An arginine near the end of a helix marks this site on GldC, a gliding motility protein from Bacteroidota. It offers a partner a positive charge, a long aliphatic stem and a backbone available for hydrogen bonding. The partner here is an antibody Fv.

Target sequence: MPMKNSEIKLNVGLDENNVPEKITWYAEDSSDKPAEAKGVMLTLWDKKENNTLRIDLWTKEMTVEEMRFFCCQTMLTLSDTFLRATGDAENASVLKEFAANFAKKLSVLK

Starting Fv: VH: QVQLQQSGPRLVRPSQTLSLTCAISGDSISKKGSIWSWIRQSPSRGLEWLGRTLYNNGFYNKYAVSVESRITVNPDTSRNQFTLQLNSVTPEDTALYYCARIKETRLYEQYLDYWGQGTLVTVSS VL: QSALTQPASVSGSPGQSITISCTGTSSDGGGMGYVHWYQQHPDKAPKVLLYETSKRASGVSSRFSGSKSGNTASLTISGLQAEDQADYHCQSLDFDGKPVFGGGTKLTVL

This is the structural model for those sequences.
Amino acid sequence: MPMKNSEIKLNVGLDENNVPEKITWYAEDSSDKPAEAKGVMLTLWDKKENNTLRIDLWTKEMTVEEMRFFCCQTMLTLSDTFLRATGDAENASVLKEFAANFAKKLSVLK
Amino acid sequence: QVQLQQSGPRLVRPSQTLSLTCAISGDSISKKGSIWSWIRQSPSRGLEWLGRTLYNNGFYNKYAVSVESRITVNPDTSRNQFTLQLNSVTPEDTALYYCARIKETRLYEQYLDYWGQGTLVTVSS
Amino acid sequence: QSALTQPASVSGSPGQSITISCTGTSSDGGGMGYVHWYQQHPDKAPKVLLYETSKRASGVSSRFSGSKSGNTASLTISGLQAEDQADYHCQSLDFDGKPVFGGGTKLTVL
């Protein structure tokens, strides 16, 4: 059976100083139309270098409060990903507890 | 195609355990990434998600805070079903109980795409 | 006590368009994400109508459409028909990724 392909696109509009102004995204398998985002945290496990690559972008419209929320929720969802990928419930719980406490400290979660 | 068939008692006495079963046909409880949940509905609280079990090389449970000290969701792979156990019930647990499959999208959104028919459970002396 | 607020009831005449709103609270520091909609006829289980805010489930009429602006999602039913008389529920995920439902809206077709 030939491999199936699925496309994920990110388009970043830049201002005259190369600062992100608009981010749109599209996932071929799950989306009908491109959508806008204010922030992106993209991490890749580089198969060749066996290392994590990161691309972090956010538009001028992204507020500090939105960034706090984004970071905190990302940590919470990362704990779920860790659990699903590794089966390591003890360490996933440690990560989840830290993320939840951090979100409460920043008043992202009440 | 996918069908969820509920069974269990309609009357439970206060302080006892409510136990309901959801049998799955047209799908497998042990399909990787599948998520199986319980919801209840009452006039005072509307629809209320209670908990779920998720299969990913083992079962992983998550529960609503309001019931997490009393609830257990038990998968049974040999019978392709899952059960709800809710301990120490009170009349406030009287509700119409549903099982449902959670569909998880590529965006990690979750919605309930197949529902059982519902079981009205009354908690009364 | 739901985190999502819906009107208790709405009404419309056959052939009209009606809109049911679903508003998230911002008390947990974030906006409402994607919203999913369910139709529930009397004595029947809910049935998914829309998922990811605007996508129709299989077999759902194009008379049903969804949108979101800020923290308010809208379900619009055009060409209202007698069989549309039902309860409608919105659902989203809370900060911890747990499903939360609105209080429900009873639609009466006059």
């Amino acid at each position: 059976m030939p491999m199936k392909n699925s496309e994920i696109k990110l388009n970043v509009g830049l201002d005259e100083n190369n600062v992100p102004e608009k981010i749109t995204w599209y996932a071929e398998d799950s989306s009908d139309k491109p959508a806008e985002a204010k922030g992106v945290m993209l991490t890749l496990w580089d198969k060749k270098e066996n290392n994590t690559l990161r691309i972090d972008l956010w538009t001028k419209e992204m507020t500090v409060e939105e960034m706090r929320f984004f970071c905190c929720q990302t940590m919470l969802t990362l704990s779920d990903t860790f659990l699903r990928a590794t089966g390591d419930a003890e360490n996933a719980s440690v990560l989840k507890e830290f993320a939840a406490n951090f979100a409460k400290k920043l008043s992202v979660l009440k | 195609q996918v069908q969820l068939q509920q069974s269990g008692p309609r009357l439970v006495r206060p302080s006892q355990t409510l136990s309901l079963t959801c049998a799955i046909s047209g799908d497998s409880i042990s399909k990787k990434g599948s998520i199986w949940s319980w919801i209840r509905q009452s006039p005072s609280r509307g629809l209320e998600w209670l908990g779920r079990t998720l299969y990913n090389n083992g079962f992983y449970n998550k529960y609503a805070v309001s019931v997490e000290s009393r609830i257990t969701v038990n998968p049974d792979t040999s019978r392709n079903q899952f059960t709800l156990q809710l301990n120490s019930v009170t009349p406030e647990d009287t509700a119409l109980y549903y099982c449902a499959r959670i569909k998880e999208t590529r965006l990690y959104e979750q919605y309930l795409d197949y529902w059982g028919q519902g079981t009205l459970v009354t908690v009364s002396s | 006590q739901s985190a999502l607020t819906q009107p208790a009831s709405v009404s419309g005449s056959p052939g009209q368009s009606i809109t049911i709103s679903c508003t998230g609270t911002s008390s947990d520091g974030g906006g409402m994400g994607y919203v999913h909609w369910y139709q529930q006829h009397p004595d029947k289980a809910p049935k998914v109508l829309l998922y990811e805010t605007s996508k129709r489930a299989s077999g759902v009429s194009s008379r049903f459409s969804g949108s979101k602006s800020g923290n308010t999602a809208s379900l619009t039913i055009s060409g209202l028909q007698a069989e549309d008389q039902a309860d409608y529920h919105c659902q989203s995920l809370d900060f911890d990724g747990k499903p939360v439902f609105g209080g429900g809206t009873k639609l009466t077709v006059l």

Nothing here is measured in a laboratory: every structure and outcome is a computational prediction. Heavy- and light-chain residues carry the prefixes H: and L:, target residues carry none, and numbering is sequential along each chain.

In the starting design, the first incumbent, Arg84 forms a salt bridge with H:Glu104 and a backbone hydrogen bond with H:Asn56. H:Arg106 pairs with Asp29, H:Leu107 rests on Trp25, and H:Tyr60 lies against Leu83. L:Phe95 occupies a largely hydrophobic patch, while L:Asp96 pairs with Lys96. Each mutant is built on the incumbent, the best design so far, and replaces it only by ranking higher.

Checked in silico, H:Leu54→Gln with L:Gly29→Met looks like a large downgrade. In the incumbent, the CDR-H2 leucine grazes Arg84, and the CDR-L1 glycine sits at the edge of Phe69 and Val108. The mutant has no reliably modelled position on the target. Such light contacts do not explain the loss, and neither mutation can be blamed alone.

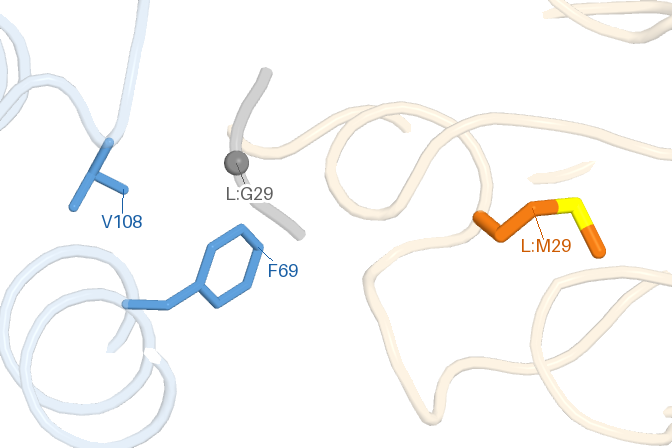
L:Gly29→Met, laid onto the incumbent's pose, with the old residue gray, the new one orange and target residues Phe69 and Val108 blue. In every panel, a dashed line is a polar contact in that particular model; only those that persist from model to model count as bonds in the text.

The L:Asp96→Met mutant, set against the incumbent, is predicted to be a far weaker binder. Methionine cannot keep this CDR-L3 residue's salt bridge to Lys96, and no dependable complex emerges. In this background, the charge pair may help hold the loop in place.

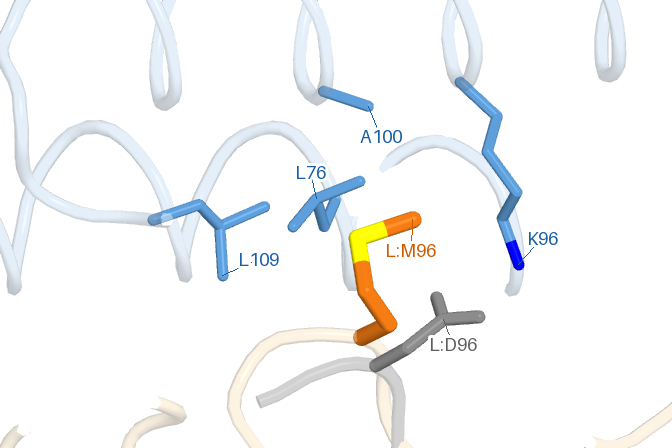
L:Asp96→Met beside target residues Leu76, Lys96, Ala100 and Leu109.

Predicted engagement of the target by the mutant combining H:Arg106→Tyr and L:Phe95→Ile wanes sharply. Tyrosine removes the CDR-H3 charge that pairs with Asp29. Isoleucine puts a smaller, branched group where a flat ring meets Phe69, Cys72, Gln73, Leu76, Ala103, Val108 and Leu109. Either change could be costly, and the new contacts are too uncertain to read.

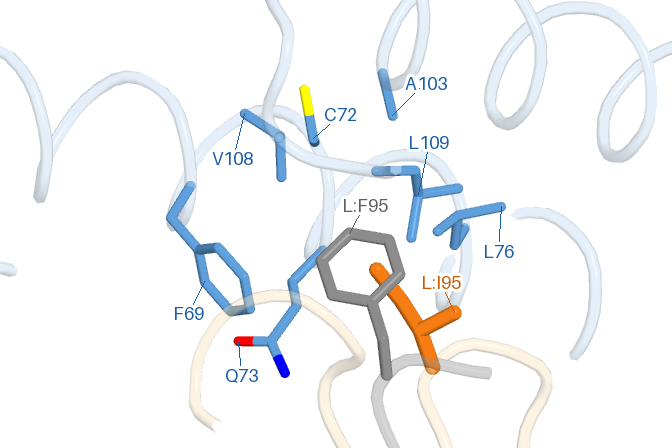
L:Phe95→Ile among target residues including Phe69, Leu76, Val108 and Leu109.

In silico, H:Arg106→Ser should greatly lower affinity. The arginine both lies against Asp29, in a target loop, and forms a salt bridge with it. The mutant cannot be placed with confidence, but serine is short and neutral, so the result suggests a need for reach, positive charge or both.

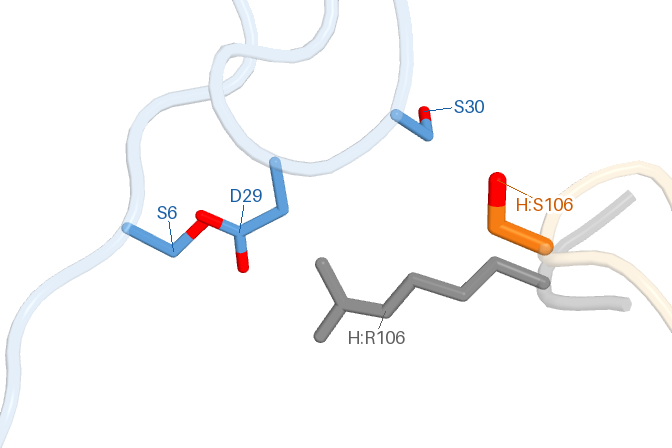
H:Arg106→Ser with target residues Ser6, Asp29 and Ser30.

Checked computationally, H:Tyr60→Trp looks like a downgrade. The CDR-H2 tyrosine rests on Leu83, whereas the tryptophan mutant's binding geometry is unresolved. Aromatic character alone seems insufficient, and the larger indole may fit this surface poorly.

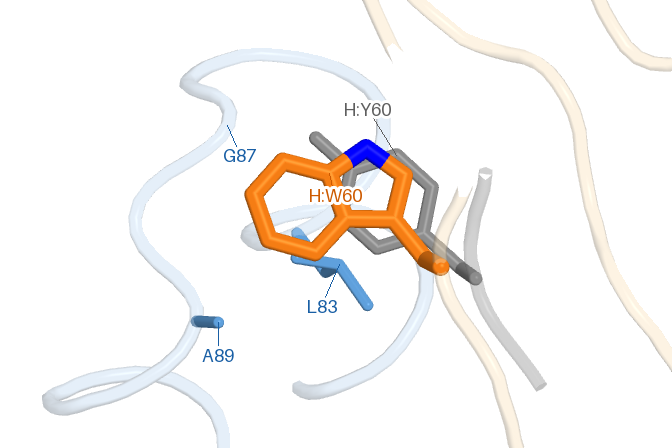
H:Tyr60→Trp near target residues Leu83, Gly87 and Ala89.

Set against the incumbent, the mutant carrying H:Leu54→Tyr and L:Gly29→Ile is modelled as a much weaker binder, with no trustworthy pose. Both mutations add bulk where the original residues only brush the target, at Arg84 and at Phe69 and Val108 respectively. Crowding or a changed loop shape is plausible, but the two positions again cannot be separated.

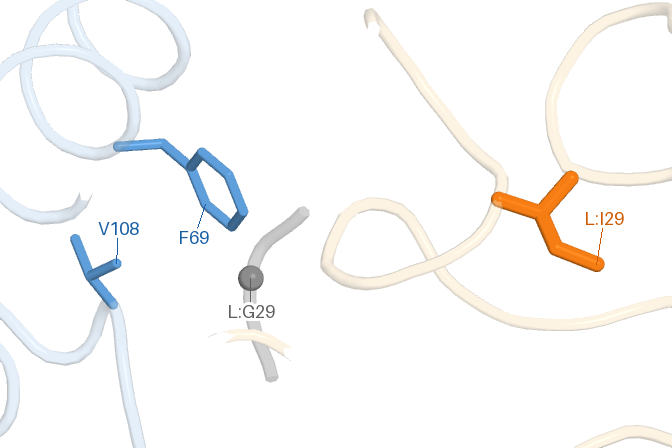
L:Gly29→Ile, laid onto the incumbent's pose, with target residues Phe69 and Val108.

With H:Arg106→Ile and H:Glu109→Gly, computed engagement falls steeply, and the complex is ill defined. Isoleucine cannot pair with Asp29, a loss shared with the tyrosine and serine mutants. H:Glu109 has no persistent target contact, although glycine there might loosen CDR-H3 and add to the cost.

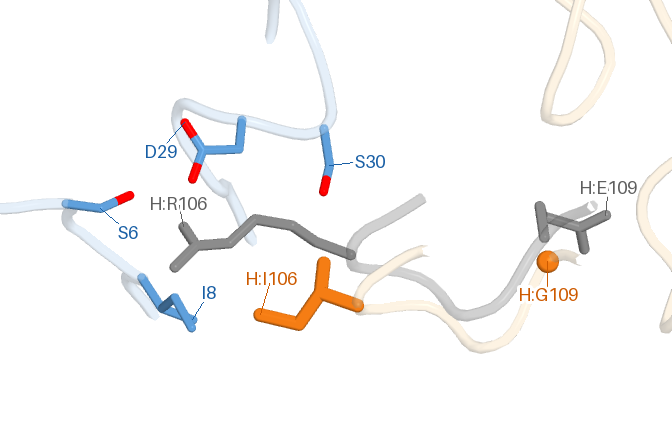
H:Arg106→Ile and H:Glu109→Gly with target residues Ser6, Ile8, Asp29 and Ser30.

In silico, H:Asn56→Ser with L:Gly97→Phe should raise affinity. In CDR-H2, serine keeps the hydrogen bond to the Arg84 backbone and also nestles against that residue. In CDR-L3, phenylalanine reaches Gln73 and Thr77, where glycine makes no lasting contact. Elsewhere, H:Arg106 gains contact with Ile8. Covering more helix surface probably helps, though the credit cannot be divided. Both mutations pass into the new incumbent.

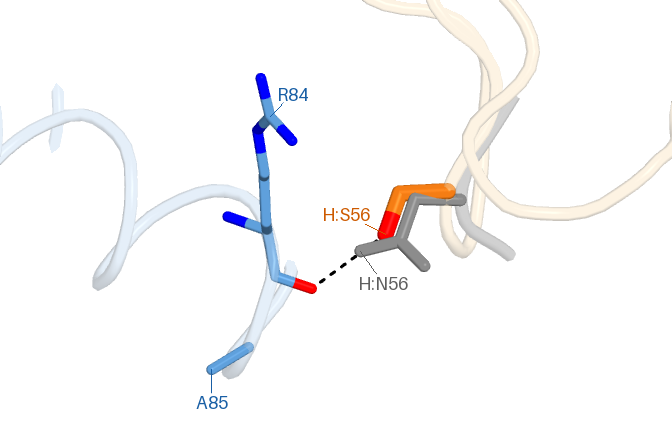
H:Asn56→Ser beside target residues Arg84 and Ala85.

Checked in silico on this incumbent, L:Asp96→Met looks like an upgrade and is carried forward. The aspartate now only skims Leu76 and Lys96, without its earlier salt bridge, while methionine settles against Leu76 and Ala100. The mutation that was so costly in the starting design thus reverses its effect. A likely reason is that, with H:Ser56 and the neighbouring L:Phe97 present, there is no charge pair left to lose and some nonpolar surface to gain.

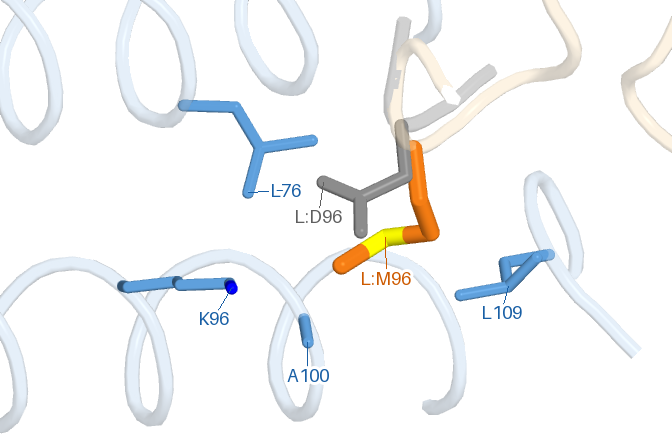
L:Asp96→Met with target residues Leu76, Lys96, Ala100 and Leu109.

The mutant with H:Glu104→Asp and L:Phe97→Asn, compared with the incumbent, is expected to bind far more weakly. Aspartate keeps the CDR-H3 charge but is a methylene shorter, which may strain the salt bridge to Arg84. Asparagine removes the ring lying on Gln73 and Thr77. No reliable structure shows which matters more.

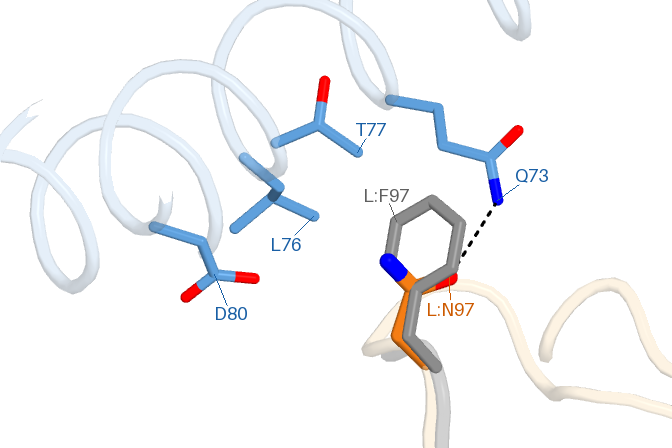
L:Phe97→Asn near target residues Gln73, Leu76, Thr77 and Asp80.

Modelled engagement by the L:Phe97→His mutant wanes. Phenylalanine covers Gln73 and Thr77, but histidine holds no consistent contact with the target. This single mutation supports a contribution from the phenyl ring itself, which a smaller, more polar ring apparently cannot match.

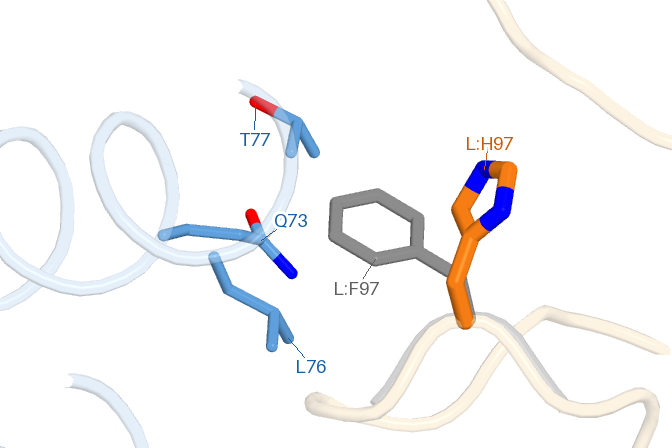
L:Phe97→His with target residues Gln73, Leu76 and Thr77.

By computation, H:Asn57→Lys should raise affinity, and it joins the incumbent. The CDR-H2 asparagine only brushes Leu83, Arg84, Thr86 and Gly87. Lysine lies along Ala85, Thr86 and Gly87, where the helix gives way to a loop. No salt bridge appears, so the benefit plausibly comes from the fit of its long, flexible chain.

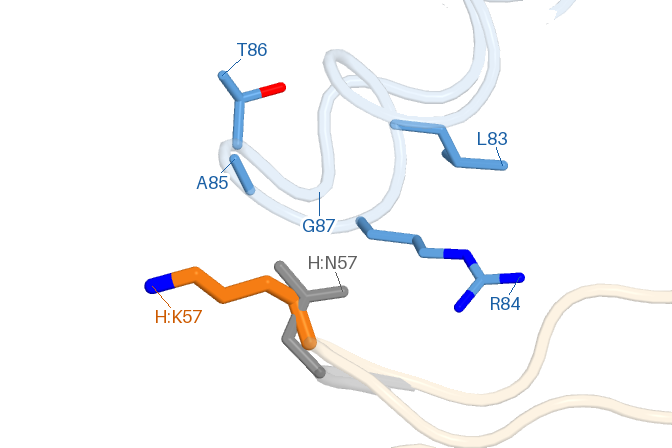
H:Asn57→Lys beside the target segment from Leu83 to Gly87.

Examined in silico, H:Tyr60→Glu looks like a downgrade. Tyrosine now spans Leu83 and Ala89, whereas glutamate keeps only Leu83, and the hydrogen bond from H:Ser56 to the Arg84 backbone also disappears. A carboxylate seems ill suited to this nonpolar spot, and the disturbance appears to spread along CDR-H2.

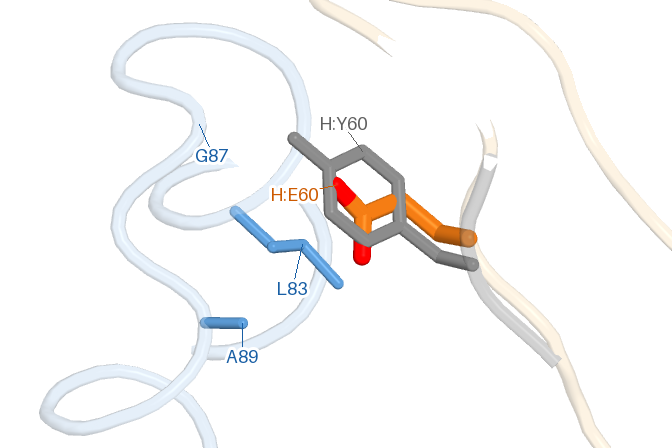
H:Tyr60→Glu near target residues Leu83, Gly87 and Ala89.

The L:Gly29→His mutant, set against the incumbent, is predicted to be a roughly equivalent binder and is not retained. Glycine here has only a glancing contact with Glu66, while histidine leans on Phe69. The position can evidently accept this side chain, but the added contact brings no clear gain.

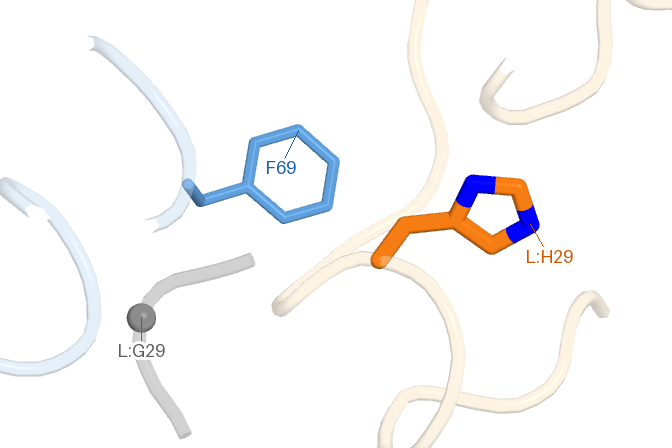
L:Gly29→His and target residue Phe69, with the incumbent laid onto the mutant's pose.

Computed engagement by the L:Phe95→Asp mutant declines. Aspartate keeps the main-chain hydrogen bond to Gln73 and still meets Phe69 and Leu109, but gives up the ring's packing against Gln73, Leu76, Ala103 and Val108. L:Met96 trades Ala100 for Leu109, and L:Phe97 loses a contact it has acquired with Leu76. A short, charged side chain probably leaves this hydrophobic patch poorly covered.

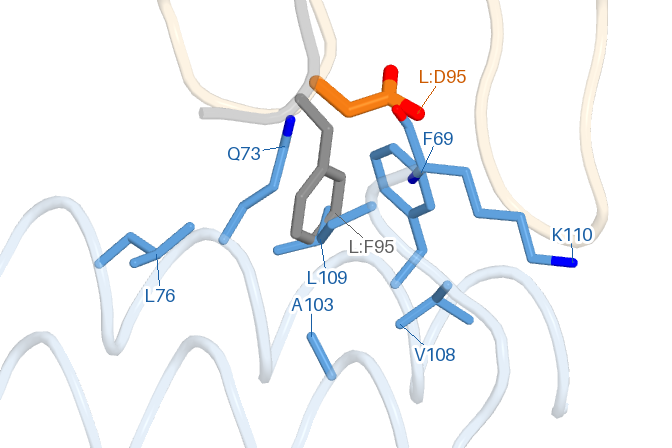
L:Phe95→Asp among target residues including Phe69, Gln73, Leu76 and Leu109.

In silico, L:Phe95→Tyr should lower affinity. Tyrosine preserves the phenylalanine's contacts, adds Cys72 and gains a hydrogen bond to the Gln73 backbone, so its own contacts do not explain the result. However, L:Met96 loses Ala100 and L:Phe97 loses Leu76, just as with aspartate. Accommodating the hydroxyl may cost the rest of the loop more than it returns.

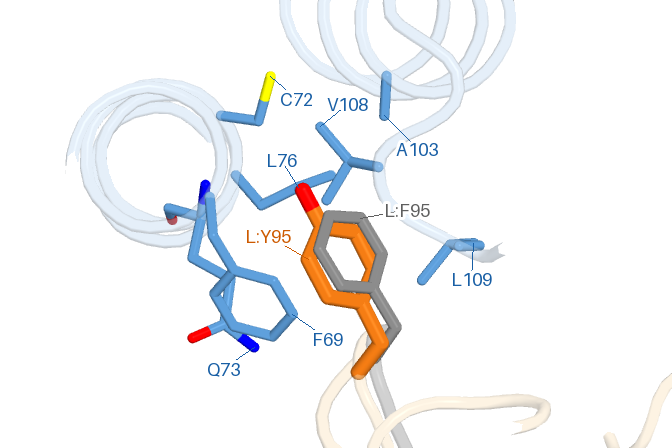
L:Phe95→Tyr among target residues including Phe69, Cys72, Gln73 and Leu76.

Checked in silico, H:Ser56→Asn with L:Phe95→Trp looks like a large downgrade. Asparagine keeps serine's contacts with Arg84, yet H:Leu54 loses its packing against that arginine and H:Lys57 comes away from Ala85 and Gly87. Tryptophan gains Cys72 but loses Val108 and the main-chain hydrogen bond to Gln73. Either larger side chain might shift how the Fv sits, and their effects are not separated.

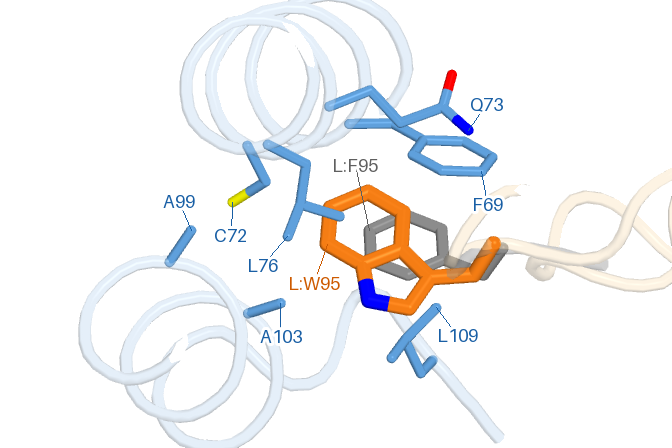
L:Phe95→Trp among target residues including Phe69, Cys72, Ala103 and Leu109.

The best design of the series carries H:Asn56→Ser, H:Asn57→Lys, L:Asp96→Met and L:Gly97→Phe. It ranks far above the start, and its interface is confidently predicted.

Final Fv: VH: QVQLQQSGPRLVRPSQTLSLTCAISGDSISKKGSIWSWIRQSPSRGLEWLGRTLYSKGFYNKYAVSVESRITVNPDTSRNQFTLQLNSVTPEDTALYYCARIKETRLYEQYLDYWGQGTLVTVSS VL: QSALTQPASVSGSPGQSITISCTGTSSDGGGMGYVHWYQQHPDKAPKVLLYETSKRASGVSSRFSGSKSGNTASLTISGLQAEDQADYHCQSLDFMFKPVFGGGTKLTVL

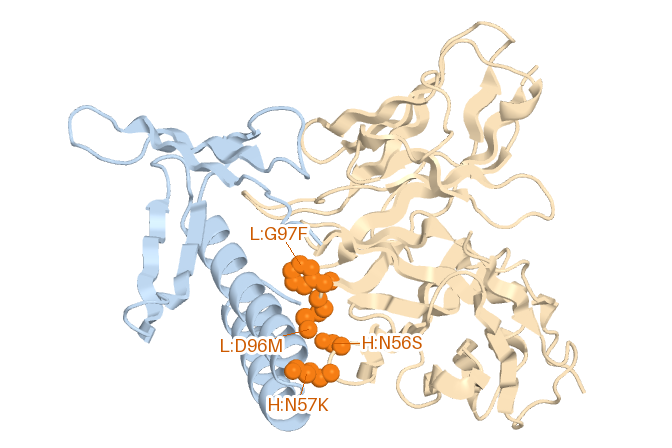
The whole final complex, with the target pale blue, the binder pale orange and the side chains that differ from the start as orange spheres.

The predictions favor a binder that combines hydrophobic cover with well-placed charges. On the helical surface around Phe69, Leu76 and Ala100, they favor a nonpolar CDR-L3 run of L:Phe95, L:Met96 and L:Phe97, with methionine helping only in the background that includes L:Phe97 and H:Ser56. Around Arg84, the preferred design has H:Glu104 for the salt bridge, H:Leu54 alongside and a small hydrogen-bonding H:Ser56. The long H:Lys57 follows the helix end, and H:Tyr60 covers Leu83 and Ala89. Asp29 calls for the reach and charge of H:Arg106. H:Leu107 on Trp25 and L:Lys55 at the Ser30 backbone complete the interface, though neither is varied here.

The predictions disfavor removing that arginine, placing a carboxylate at H:60 or L:95, and putting a smaller, polar residue at L:97. They also caution against enlarging the rings at H:60 and L:95: at the latter, even an added hydroxyl gains contacts of its own while its neighbours lose theirs.